Interviewer: What surface does this nanobody cover on its target, a UPF0033 domain-containing protein?

The target is: MADITVDTKGLACPMPIVKAKKALDGLQSGQTMEVLSTDKGSLNDFTAWVKQTKNEMVSYGEENGVYKFLVKKG

The starting nanobody is: EVQLVESGGGLVQPGRSLTLSCAASGFTVSTFVMGWYRQAPGKQRELVAAIWKEGPSYADSVKGRFTISRDNAKNSIYLQMNSLRPEDTALYYCAALDLYTPNGEYWGQGTQVTVSS

Predicted structure:
Amino acid sequence: MADITVDTKGLACPMPIVKAKKALDGLQSGQTMEVLSTDKGSLNDFTAWVKQTKNEMVSYGEENGVYKFLVKKG
Amino acid sequence: EVQLVESGGGLVQPGRSLTLSCAASGFTVSTFVMGWYRQAPGKQRELVAAIWKEGPSYADSVKGRFTISRDNAKNSIYLQMNSLRPEDTALYYCAALDLYTPNGEYWGQGTQVTVSS
């Protein structure tokens, strides 16, 4: 289970990543965040952002138009 | 020094329009994620519109009524607010978010918008 869940379903870029960033800033190293998004651009934006910020994308997937990202704070 | 200065707030009647402005200094508005937030009395601050390399994007409560825009030449962003309702009454803040810096957020002092008959 993730330490927090950030629900951004229905929001378009850049809102999902803005909300995720603010939530991630509140976590301690090693804690996890789950982000839900329905924005098609989320996959590219989140993967690039996580890599650039030295965090870990534990997993990601898509089910019924909902992207789910599990990010671990580095 | 990063500064954000909002203006354009005021008292307006329901159904009318206002344009908020945010002049930025110390950074280029195209570099950060720029956004408008609002905080009504007794409520949490909420993100209402944002613009980045892509966008814009809006909260459901303002879609179709509010438009965010960016003017790189004036290093400013704007919020066009149409069809204003009493529930839009709030202190509106301009914000800049540096996605790549932990806690990299900057805020203006806010401009009051009051929508009342």

Designer: It covers a mostly helical face and an adjoining loop, where a hydrophobic patch is bordered by lysines and aspartates. The structures, and every verdict on whether binding rises, falls or holds, are computed rather than measured. Numbering runs sequentially along each chain, without an antibody scheme.

Interviewer: The starting design is the current lead. What does P102Y in CDR3 do?

Designer: It is predicted to impair binding severely. The binder's Pro102 only grazes the target's Lys21 and Asp25, yet the mutant has no reliable pose. Proline may hold the loop in shape, or tyrosine may be too bulky here.

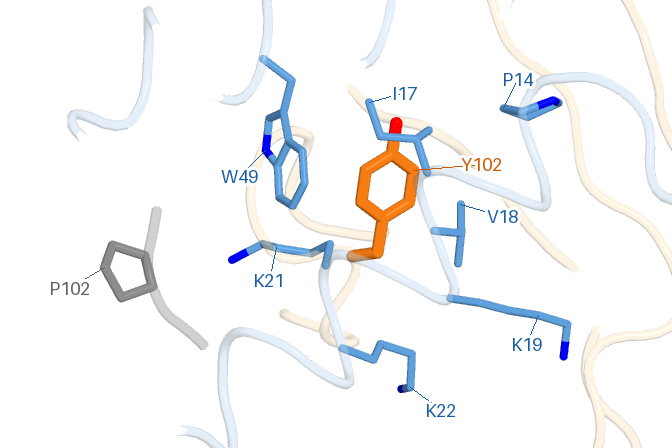
P102Y overlaid on the lead's pose, with the old side chain gray, the new one orange and target residues, including Lys21, blue. These views use one predicted model apiece and draw its polar contacts as dashes; the text goes by what most predictions agree on, which may be fewer bonds.

Interviewer: And I51P/A59L/T101E?

Designer: That mutant is less likely to bind, by the model, and its placement is uncertain. In CDR2, Ile51 and Ala59 skim the target's Pro14 and Met15 respectively, while CDR3's Thr101 hydrogen-bonds through its backbone to target Lys21. Proline could distort the strand at 51, but the mutations' effects cannot be separated.

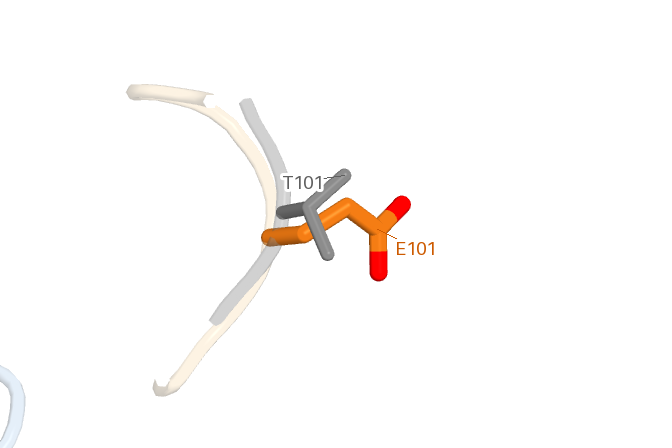
T101E, with no target residue near enough to draw.

Interviewer: What about L99F in CDR3?

Designer: It is predicted to diminish binding sharply. Leu99 rests against the target's Ile17 and Lys21 and makes a backbone hydrogen bond to its Trp49. Phenylalanine is also hydrophobic but yields no dependable complex, suggesting that a rigid ring fits poorly there.

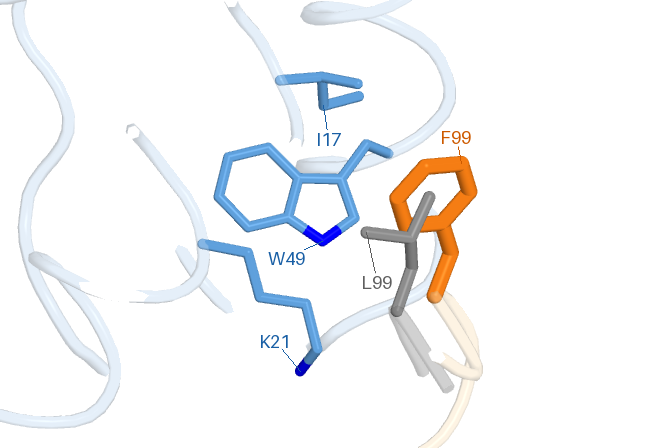
L99F beside target Ile17, Lys21 and Trp49.

Interviewer: How does A59M in CDR2 fare?

Designer: Predicted binding stays about the same. Where alanine only brushes the target's Met15, methionine reaches its Leu11, Met15 and Lys19, though the binder's Leu97 loses contact with target Lys21. The longer side chain brings no net benefit and is not kept.

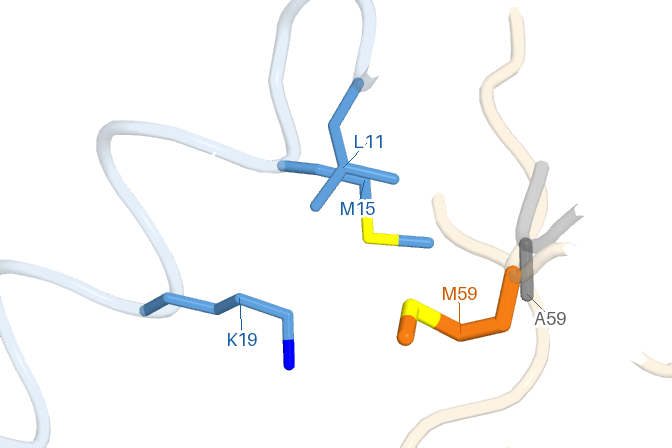
A59M with target Leu11, Met15 and Lys19.

Interviewer: And D98Y/Y100R/P102G, all in CDR3?

Designer: By the model, this mutant is far less likely to bind, with no trustworthy pose. Tyr100 ordinarily lies against the target's Trp49, Gln52 and Thr53, while Asp98 and Pro102 make only glancing contact. Losing the aromatic ring or loosening the loop could matter, but no single mutation can be blamed.

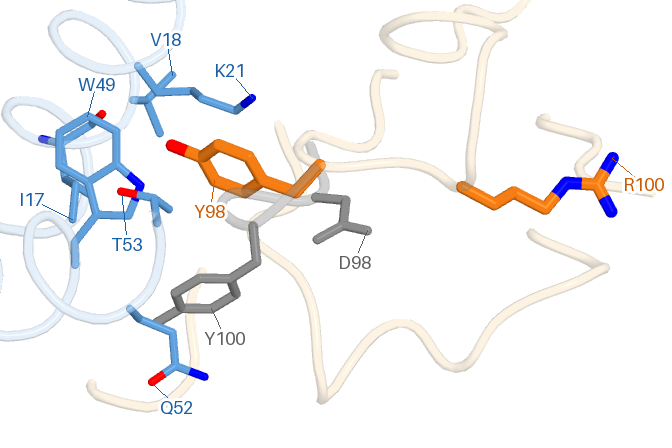
Y100R and D98Y overlaid on the lead's pose, with target residues including Lys21, Trp49 and Gln52.

Interviewer: What happens with S57I/L97E/T101K?

Designer: It is predicted to leave binding roughly unchanged, so the current lead stays. CDR2 position 57 trades its hydrogen bond and packing with target Ala12 for contact with target Met15. CDR3 position 97 swaps packing against the target's Val18 and Lys21 for a salt bridge to Lys21 and contact with Lys22, but its negative charge sits near target Asp25. Binder Lys101 keeps the backbone bond. Gains and losses may cancel.

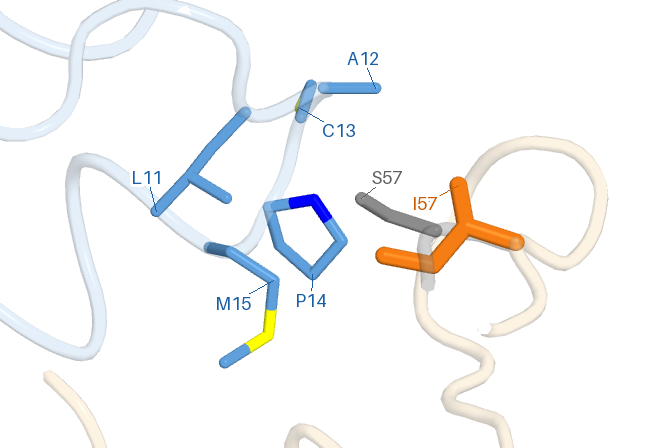
S57I beside the target stretch from Leu11 to Met15.

Interviewer: And L97Y/G104W/E105Q in CDR3?

Designer: Together they are predicted to impair binding greatly, leaving no convincing pose. Glutamine lacks the charge for Glu105's salt bridge with target Lys22, and tryptophan adds bulk where Gly104 skirts target Lys21 and Asp25. Either might contribute, as might replacing Leu97.

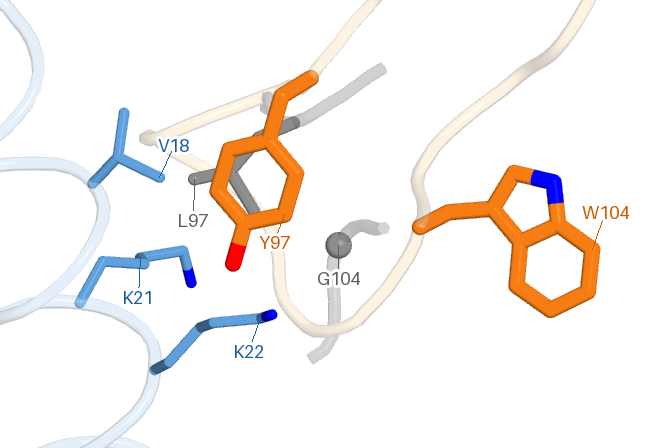
L97Y and G104W with target Val18, Lys21 and Lys22.

Interviewer: What does L99W do?

Designer: It makes the nanobody much less likely to bind, by the model. As with phenylalanine, no reliable complex emerges. The space leucine fills between target Ile17 and Lys21 seems too tight for aromatic rings.

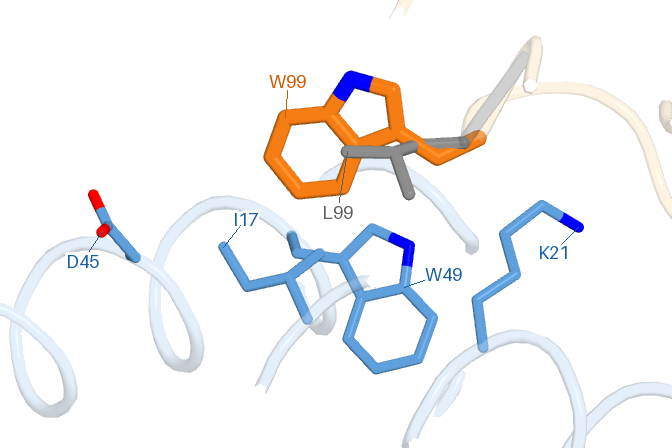
L99W among target Ile17, Lys21, Asp45 and Trp49.

Interviewer: How about T101Y?

Designer: Predicted binding holds steady, and the mutation is not retained. The hydrogen bond to target Lys21 survives, presumably because it uses the binder's backbone. Framework Tyr37 gains a hydrogen bond to target Lys22, without evident benefit.

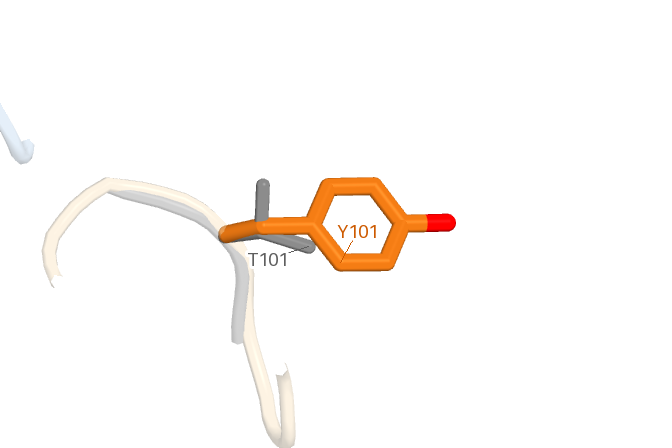
T101Y, with no target residue within drawing range.

Interviewer: And V33I/T101P/N103Y?

Designer: This combination is predicted to diminish binding heavily, and its pose is unresolved. CDR1's Val33 normally contacts target Pro14 and Val18, and CDR3's Asn103 meets target Asp25 through packing and a backbone hydrogen bond. Larger residues could crowd either site, or proline could distort the backbone at 101.

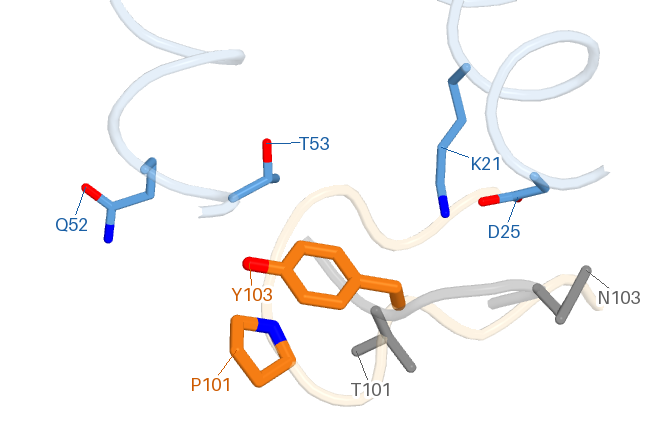
N103Y and T101P overlaid on the lead's pose, with target Lys21, Asp25, Gln52 and Thr53.

Interviewer: What of Y58H in CDR2?

Designer: The mutant is about as likely to bind, by the model, and is set aside. Tyrosine merely brushes target Leu11 and Met15, and histidine brushes Met15, which suggests a peripheral position. The binder's Tyr100 also loses contact with target Thr53.

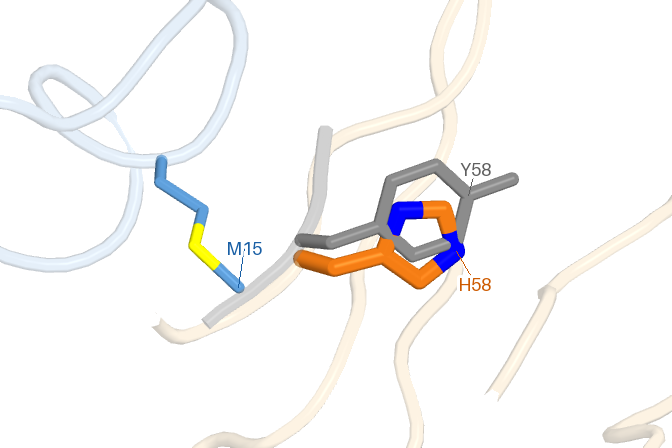
Y58H near target Met15.

Interviewer: And L97Y alone?

Designer: It is predicted to preserve binding, and Leu97 stays. Tyrosine keeps contact with target Val18 but not Lys21. Elsewhere, binder Tyr100 gains a hydrogen bond to target Gln52, while binder Ser57 loses its bond to target Ala12. This points to G104W, E105Q or the combination as the trouble in L97Y/G104W/E105Q.

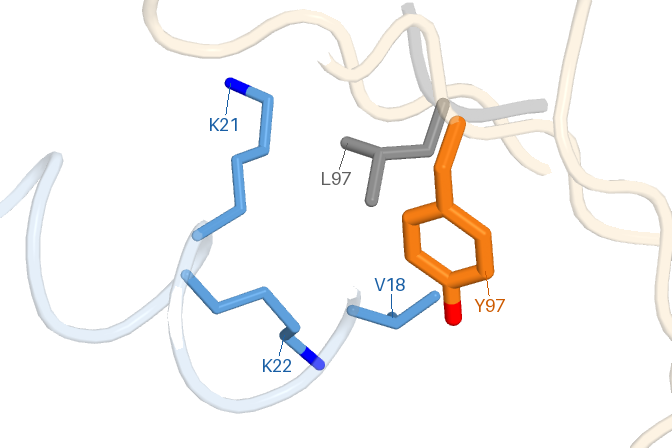
L97Y with target Val18, Lys21 and Lys22.

Interviewer: What does G55S in CDR2 do?

Designer: It is predicted to improve binding, and this mutant becomes the current lead. Glycine hardly reaches target Cys13, whereas serine settles against it. The binder's Glu54 leaves that cysteine and no longer sits close to target Asp45. Added packing and less repulsion between acids may outweigh the loss of binder Ser57's hydrogen bond to target Ala12.

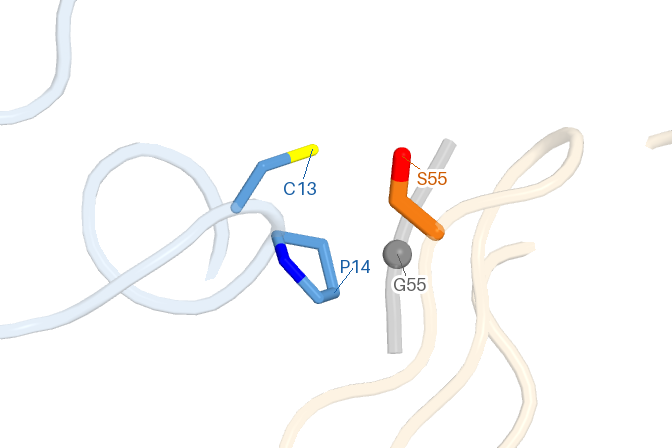
G55S beside target Cys13 and Pro14.

Interviewer: And P56A, next door?

Designer: The mutant is more likely to bind, by the model, so Ala56 joins Ser55 in the current lead. Both proline and alanine only graze target Cys13, so the contacts don't explain it. Removing proline's constraint may let CDR2 relax.

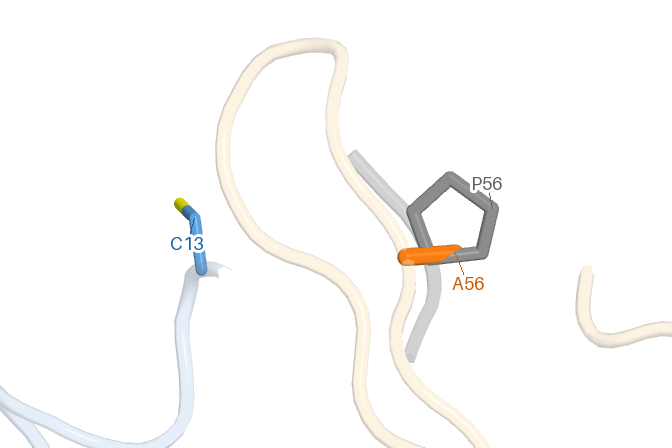
P56A near target Cys13.

Interviewer: How does T28A/S57A/T101I fare?

Designer: It is predicted to boost binding, and all three mutations carry forward. Ser57 by now only skims the target from Ala12 to Met15, whereas Ala57 nestles against Ala12. Binder Ile101 keeps the backbone bond to target Lys21, and CDR1 position 28 has no lasting contact either way. Shedding an unpaired hydroxyl at 57 could help, but no mutant isolates that change.

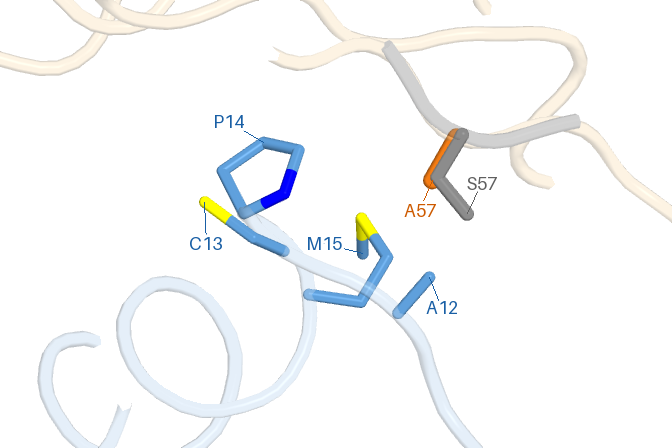
S57A with target Ala12, Cys13, Pro14 and Met15.

Interviewer: What about I101V?

Designer: Predicted binding is essentially unaltered, so isoleucine remains. Valine makes the same backbone hydrogen bond to target Lys21, again suggesting that the main chain does the work here.

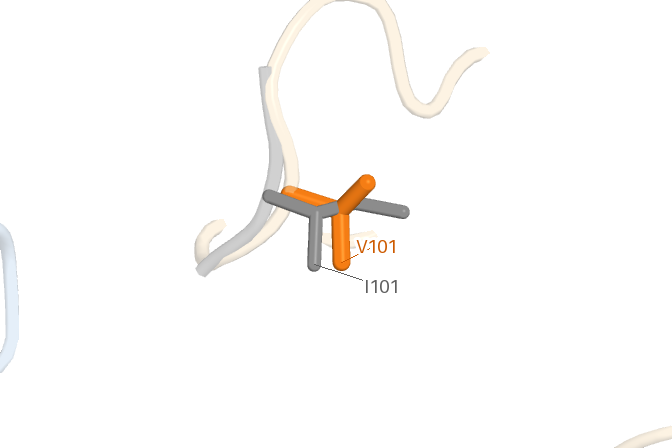
I101V, with no target residue close enough to show.

Interviewer: And W52Y in CDR2?

Designer: That is predicted to impair binding, so Trp52 stays. Tryptophan spans the target's Pro14, Ile17 and Asp45, while tyrosine reaches only Pro14. The smaller ring probably covers too little of this surface.

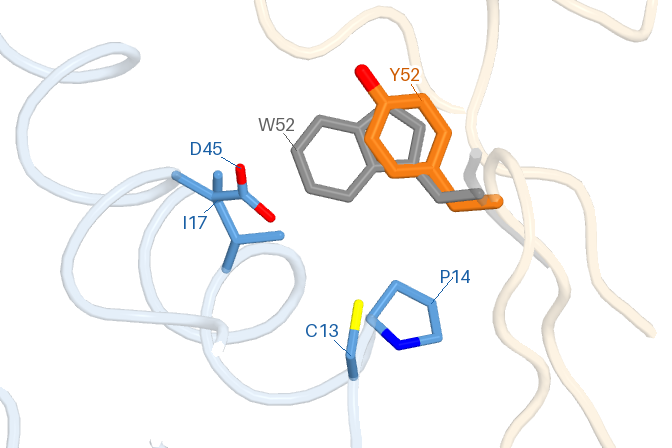
W52Y with target Cys13, Pro14, Ile17 and Asp45.

Interviewer: What happens with V33N/L99Q/Y100Q?

Designer: By the model, the mutant is far less likely to bind and cannot be placed with confidence. Polar amides replace side chains that cover the target's Pro14, Val18, Ile17 and Trp49. Lost hydrophobic packing is a plausible cause, though each mutation's share is unknown.

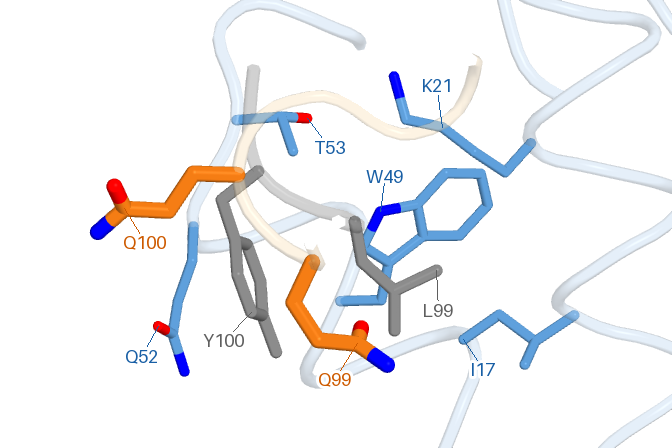
Y100Q and L99Q overlaid on the lead's pose, with target residues including Ile17, Trp49 and Gln52.

Interviewer: Which design comes out best overall?

Designer: The one carrying T28A/G55S/P56A/S57A/T101I. It is far more likely to bind than the start, by the model, and its interface is predicted with confidence.

Its sequence is: EVQLVESGGGLVQPGRSLTLSCAASGFAVSTFVMGWYRQAPGKQRELVAAIWKESAAYADSVKGRFTISRDNAKNSIYLQMNSLRPEDTALYYCAALDLYIPNGEYWGQGTQVTVSS

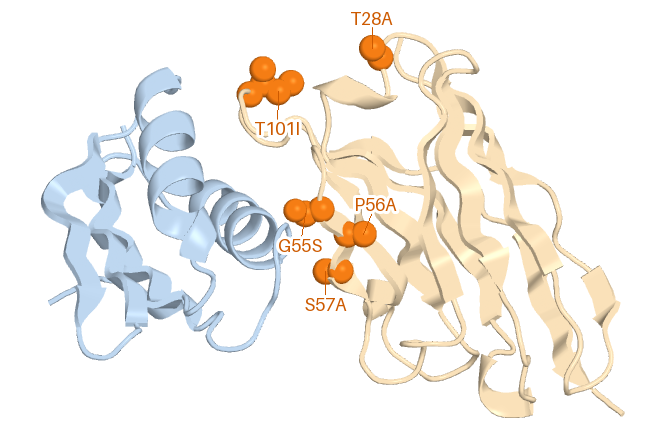
The whole final complex, with the target pale blue, the binder pale orange and side chains that differ from the start as orange spheres.

Interviewer: So what does this target want from a binder?

Designer: The predictions favor well-fitted hydrophobic side chains at the center. The binder's Val33, Leu47 and Ala50 cover the target's Pro14, Met15 and Val18. Position 52 prefers tryptophan's broad ring, position 99 suits leucine against target Ile17 and Lys21, and Tyr100 lies on target Trp49 and Gln52. Beside the target's Ala12 and Cys13, the favored CDR2 has small residues: Ser55, Ala56 and Ala57.

Around the rim, binder Lys53 and Glu105 form salt bridges with target Asp45 and Lys22 respectively, and binder Tyr37 hydrogen-bonds to that lysine. Backbone hydrogen bonds link binder positions 99, 101 and 103 to target Trp49, Lys21 and Asp25.

Binder positions 58, 59, 97 and 101 tolerate some variety. The predictions argue against aromatic rings at 99 and tyrosine at 52 or 102. More tentatively, they disfavor polar replacements in the hydrophobic center, extra bulk at 103 or 104, and an acid held close to target Asp45.